The target is a MobA-like NTP transferase domain-containing protein from unclassified Gammaproteobacteria.

Target sequence: MRDLSSTDNRPGFLVLAAGSARRFGSNKLLTNLDDKPVIQHCLDTLLETKHPIAVVSNANDILAQNLLSNAPVMNIPYRPQCDTLHGLGYSLAHGIEHTRHWNGWVICLADMPWIQAGTYTQTINALSHSAITRPIYSPTQQIGHPVGFDSHYRDQLLALTGDQGAISIVSRNKSTLSLIEVEDYGILLDIDLPSDLNRGP

Starting minibinder sequence: MEEPEVTIIRQINPPSDDDAFTAEQIAEIEKFIAEGYNIFPRKNEKGEAVSVSFSESVNAKALSKSKPLTKEELKKLLKELKKRLK

Co-folded model of the target and the binder:
Amino acid sequence: MRDLSSTDNRPGFLVLAAGSARRFGSNKLLTNLDDKPVIQHCLDTLLETKHPIAVVSNANDILAQNLLSNAPVMNIPYRPQCDTLHGLGYSLAHGIEHTRHWNGWVICLADMPWIQAGTYTQTINALSHSAITRPIYSPTQQIGHPVGFDSHYRDQLLALTGDQGAISIVSRNKSTLSLIEVEDYGILLDIDLPSDLNRGP
Amino acid sequence: MEEPEVTIIRQINPPSDDDAFTAEQIAEIEKFIAEGYNIFPRKNEKGEAVSVSFSESVNAKALSKSKPLTKEELKKLLKELKKRLK
Repeated sequence: MRDLSSTDNRPGFLVLAAGSARRFGSNKLLTNLDDKPVIQHCLDTLLETKHPIAVVSNANDILAQNLLSNAPVMNIPYRPQCDTLHGLGYSLAHGIEHTRHWNGWVICLADMPWIQAGTYTQTINALSHSAITRPIYSPTQQIGHPVGFDSHYRDQLLALTGDQGAISIVSRNKSTLSLIEVEDYGILLDIDLPSDLNRGP
Repeated sequence: MEEPEVTIIRQINPPSDDDAFTAEQIAEIEKFIAEGYNIFPRKNEKGEAVSVSFSESVNAKALSKSKPLTKEELKKLLKELKKRLK
């Protein structure tokens, strides 16, 4: 049953969900947006794409762990060993380590609940011809999330530390970046403050 | 030294990799071909196109993993897509 062929031939979605929401004032990803947790909006949309999904989650957040245990995704709990191993880059590298067998990764932010399934699909599909992929909002030419990397970048993703996110790799490799035109404003909308819950398209 | 030219892609996907492209999608693909876009299909294990990407320019570094279709290959693609619609 479980021999779903080699997973080395497929890219997947790696969702970053282990961060602190100090400016939000409560558990941001579990706060309801339209009667559903913010993170659940992201997961439901990704599940429509039928690609593998892994979530780098906060190991210390019991409610998040419960939510993820009931979802058809790979849960990758993240707990820094000490205060010196914290930050976005470490959690991303941790996720890459547990998905080394994928041939590409689309890095998704769990606090972006308004990105459409078509945008995720286009970003991951473009890894067939491009090593780095990002959507661009065609009306204003603003570049957004998520961010795709093929396996060429595995070692660079594994080497991320501290406050370095996936964008640091993009900035050093702009010549290999392809921008996929979309009409999805959600690629620009994250939730950082409670007032952001009202920003939806 | 200049900044690299930005590579912009447009993409058409059927509802799933198992679905045929719709007639509207095929018409849009024909329009991009007529406008001179470079065409990059993604193919399944059977060699069938399940996604089509378009670019006005070819930046070899950004599009390093594939080559655009030739005119002969484009004719074959369109015939295949229309056959599957039926």

All structures and binding effects described here are computed predictions, not measurements.

Trial 1 makes the binder edits P4D, N13M and A20P. The variant is predicted to bind about as favorably as the starting design, which remains the working design. Loop residue 13 trades a hydrogen bond to target N125 for packing against target T121 and Q122, while binder Q11 and R42 also lose hydrogen bonds. These changes may cancel out. Positions 4 and 20 make no lasting contact.

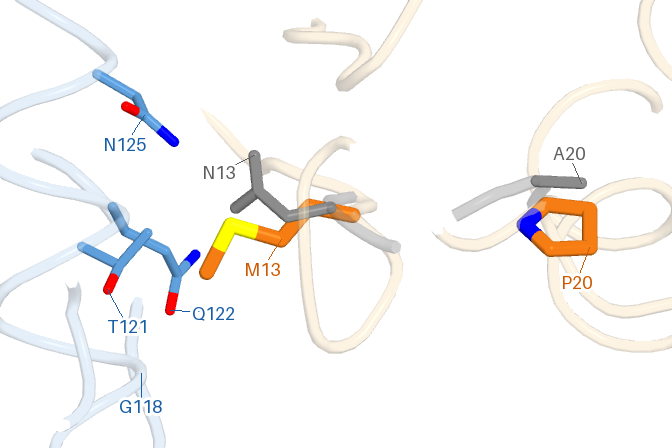
N13M and A20P, with old side chains gray, new ones orange, and target G118, T121, Q122 and N125 blue. In every panel, a dashed line is a polar contact in that particular model; the discussion ignores those that don't recur across predictions.

Trial 2 introduces L63F and S66A. With these in place, the binder is predicted to outperform the working design, and both edits carry forward. In this loop, F63 packs against target H129 as leucine did, and A66 settles against the histidine that serine only grazed. Binder S64 gains a backbone hydrogen bond to H129, although contacts with target T176 and S128 lapse. An aromatic ring and a methyl group plausibly suit the flat histidine ring.

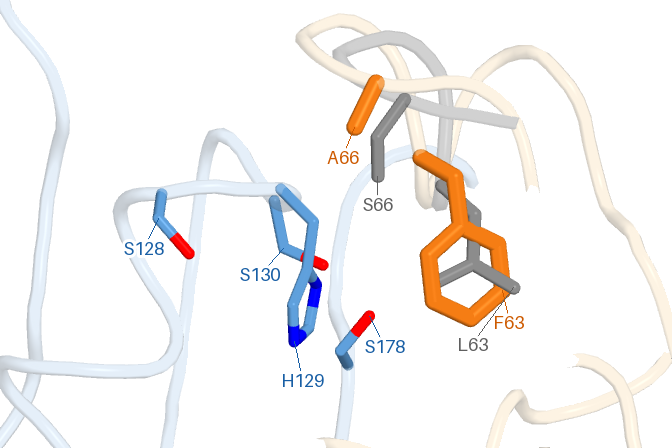
L63F and S66A, with target S128, H129 and S130.

Trial 3 combines P4D, V6P and V50G. Predicted binding improves, and all three join the working design. Where valine met only target L179, P6 packs against both L177 and L179, and binder T7 adds a backbone hydrogen bond to L177. Proline may hold this loop in a shape that extends the pairing between binder and target strands, though its effect is not isolated. D4 only brushes target K174 and S175, and position 50 stays off the interface.

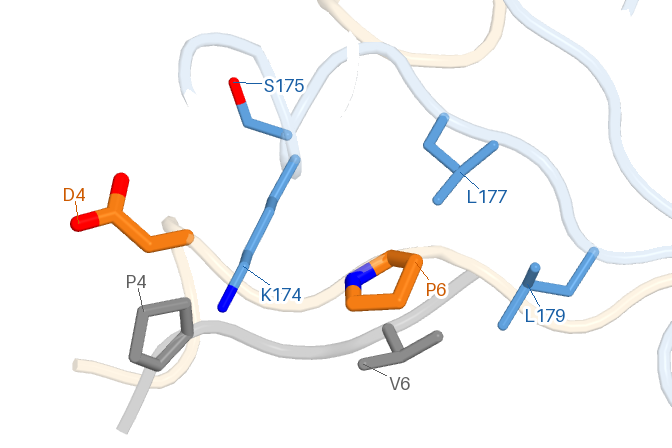
V6P and P4D, with target K174, S175, L177 and L179.

Trial 4 tests Q11H and K65G. The variant is expected to associate far less readily than the working design, and no reliable complex emerges. Binder Q11 had hydrogen-bonded to the backbone of target Q122, while K65 lay along target S128 and H129 and formed a salt bridge with D150. Glycine removes that reach and charge, and histidine may not reproduce the glutamine's geometry.

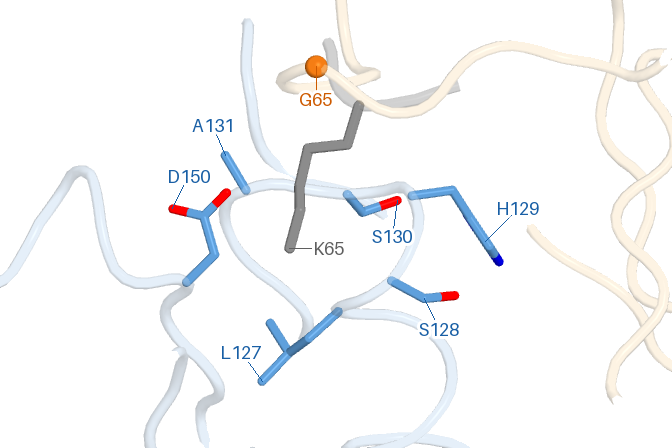
K65G, with target L127, S128, H129 and D150.

Trial 5, with I9V, N13I and R42V, is a large predicted setback, leaving the binding mode uncertain. Valine shortens the strand residue that packed against target S178 and I180. The other edits remove both side chains that hydrogen-bonded to target N125, so lost packing and lost polar contacts could each contribute.

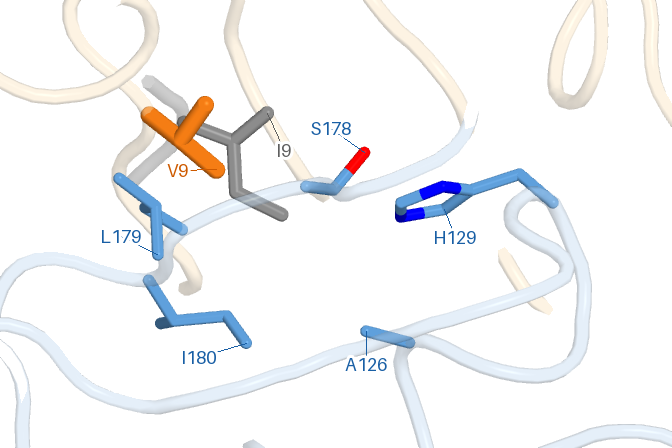
I9V laid onto the earlier pose, with target S178, L179 and I180.

Trial 6 pairs R10P with Q11N. Modelled binding trails far behind that of the working design, with no dependable placement. Proline cannot keep the salt bridge from binder R10 to target E181 and may distort the first strand. The shorter asparagine may fall short of target Q122.

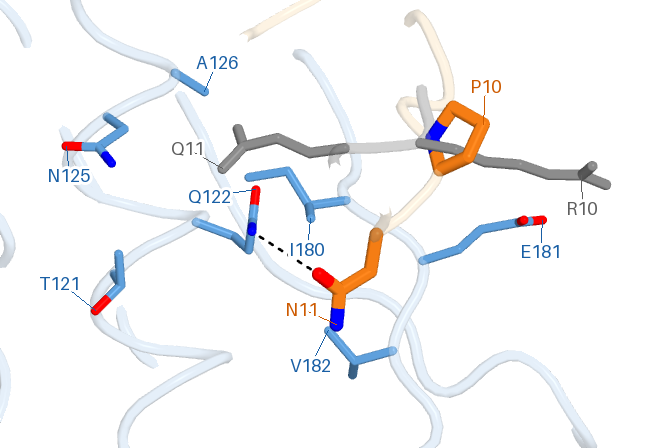
Q11N and R10P, with target Q122, I180 and E181.

Trial 7 applies N13M and P41T. This variant is predicted to bind less favorably than the working design. M13 gives up the bond to target N125 to lie against G118, T121 and Q122, and T41, in the second strand, merely skims target S128. Binder Q11 and K65 each lose a hydrogen bond, which may outweigh the new packing.

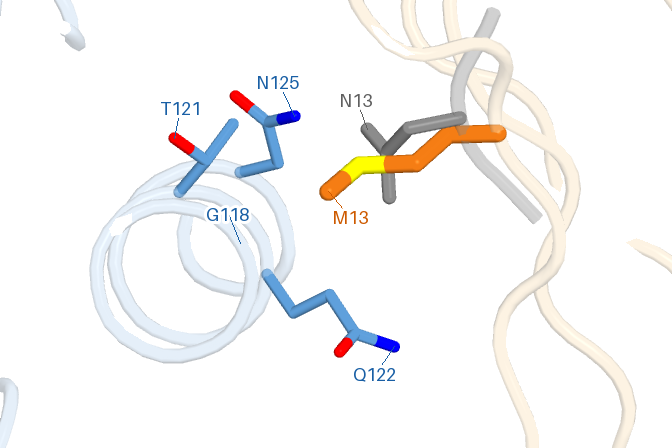
N13M, with target G118, T121, Q122 and N125.

Trial 8 introduces F40T and S64M. With these, the binder is predicted to underperform the working design by a wide margin, and its position is unresolved. Threonine removes the second-strand ring that rested on target H129. Methionine adds bulk in a loop where serine lightly touched target H129 and A131.

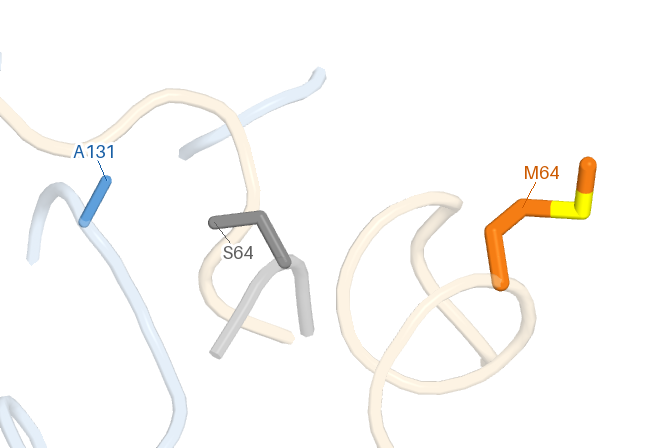
S64M laid onto the earlier pose, with target A131.

Trial 9 makes I8W and I9Q. Predicted binding deteriorates sharply, and no convincing complex forms. These strand isoleucines packed along target S178 to E181. Tryptophan may be too bulky there, and glutamine sets a polar group beside hydrophobic target I180.

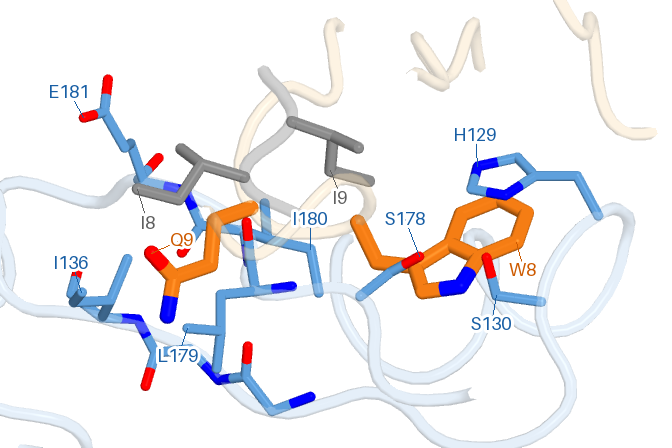
I9Q and I8W laid onto the earlier pose, with target S178 to E181.

Trial 10 combines E3Y, K61A and A62E. The variant is expected to associate much less readily, without a trustworthy pose. Binder E3 only grazed target S175, whereas K61 packed against it and the A62 backbone bonded to target S130 and S175. Alanine shortens the packing side chain, and glutamate may crowd this close approach.

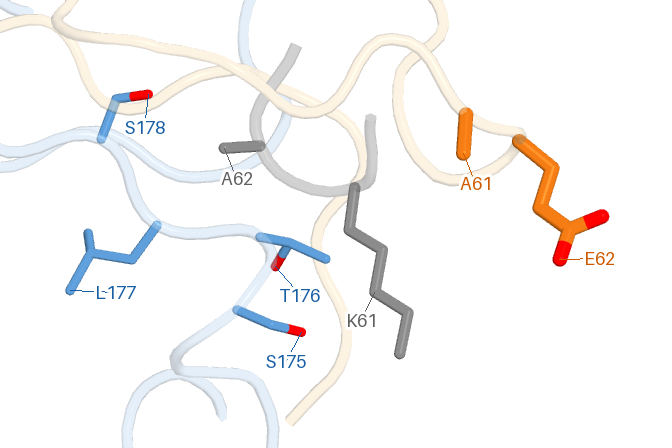
A62E and K61A laid onto the earlier pose, with target S175 to S178.

Trial 11, with A62V and A66P, is a predicted setback. V62 gains packing against target T176 and L177 but loses the bond to S130. P66 no longer rests on target H129, and binder K65 loses its backbone bond to that residue, suggesting a displaced loop.

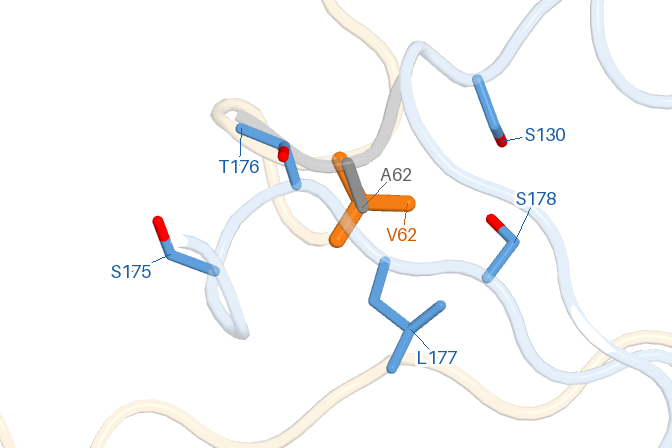
A62V, with target S130, S175, T176 and L177.

Trial 12 tests N13S and A62D. Computed binding falls far short of the working design's. S13 loses the bond to target N125, D62 loses those to target S130 and S175, and binder K61 leaves S175. As with glutamate and valine, a side chain larger than alanine may fit poorly at position 62.

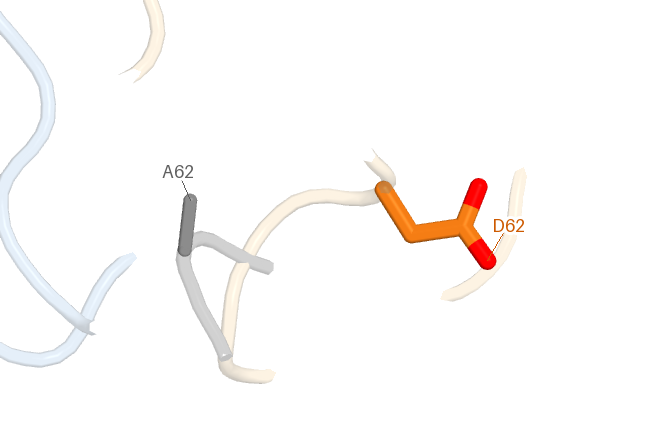
A62D, with the old binder laid onto the new pose and no target residue close enough to draw.

Trial 13 pairs T7N with F40V. The variant is predicted to bind far less favorably and finds no well-defined position. Binder T7 paired through its backbone with target L177 and L179, and asparagine is less suited to strands. Valine, like threonine earlier, removes the ring beside target H129.

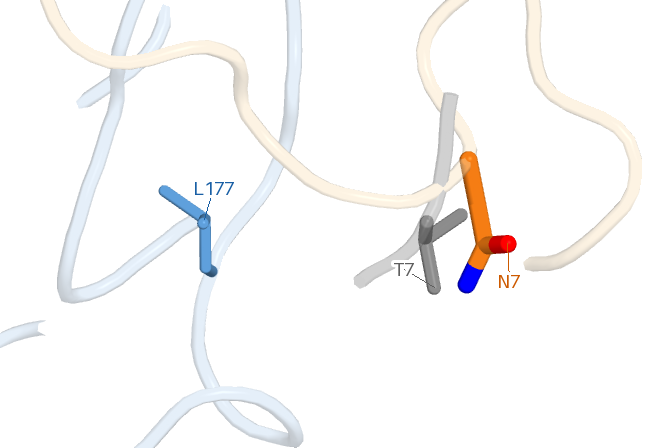
T7N laid onto the earlier pose, with target L177.

Trial 14 applies N13M and L74K. With these, the binder is predicted to outperform the working design, and both are kept. M13 again exchanges the N125 bond for packing against target G118, T121 and Q122, but binder Q11 now keeps its bond to Q122 and adds another. K74, in the second helix, makes no lasting contact. Given methionine's mixed results, its value seems to depend on the accompanying edits, and the contacts do not explain the role of L74K.

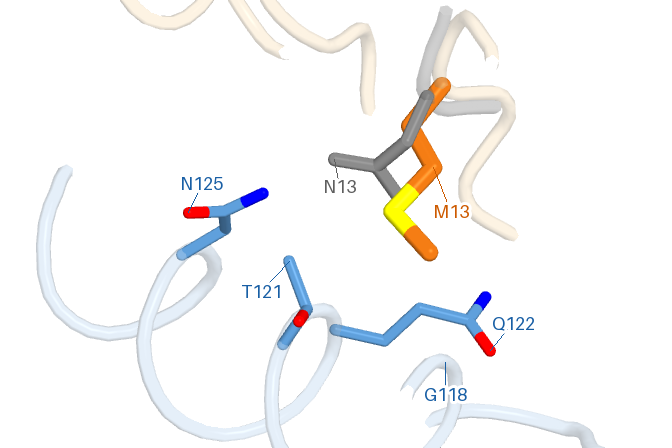
N13M, with target G118, T121, Q122 and N125.

Trial 15 introduces P6G and F40Y. Predicted binding deteriorates greatly, with no reliable arrangement. Glycine removes the packing against target L177 and L179 and probably loosens the loop. Tyrosine keeps a ring for target H129, but its hydroxyl may not fit.

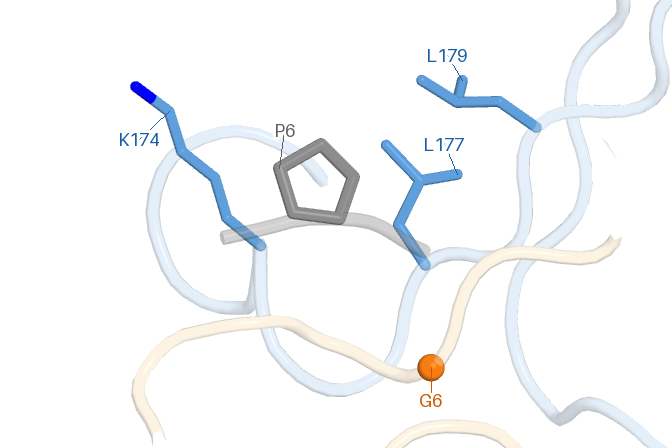
P6G laid onto the earlier pose, with target K174, L177 and L179.

The best design overall comes from trial 14 and carries P4D, V6P, N13M, V50G, L63F, S66A and L74K. It is predicted to bind far better than the starting design, with a confidently modelled interface.

Final sequence: MEEDEPTIIRQIMPPSDDDAFTAEQIAEIEKFIAEGYNIFPRKNEKGEAGSVSFSESVNAKAFSKAKPLTKEEKKKLLKELKKRLK

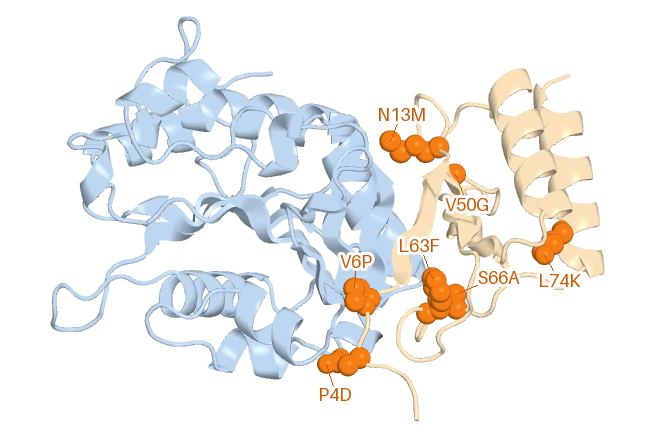
The final complex, with the target pale blue, the binder pale orange and changed side chains as orange spheres.

The predictions favor a binder strand paired with target L177 to E181, with proline leading in at position 6, strand-forming T7, I8 and I9, and a positive charge at 10 for target E181. Around target H129, they favor phenylalanines at binder positions 40 and 63, hydrogen-bonding S53 and a small A66. Binder Q11 and R42 supply polar contacts to target Q122 and N125, K65 reaches target D150, and methionine at 13 can cover the helix near target T121.

Because edits came in groups, the cautions are inferences. The predictions disfavor disrupting the paired strand, replacing binder F40, stripping the side chain from P6 or K65, and adding bulk or charge at position 62, where the binder backbone meets the target.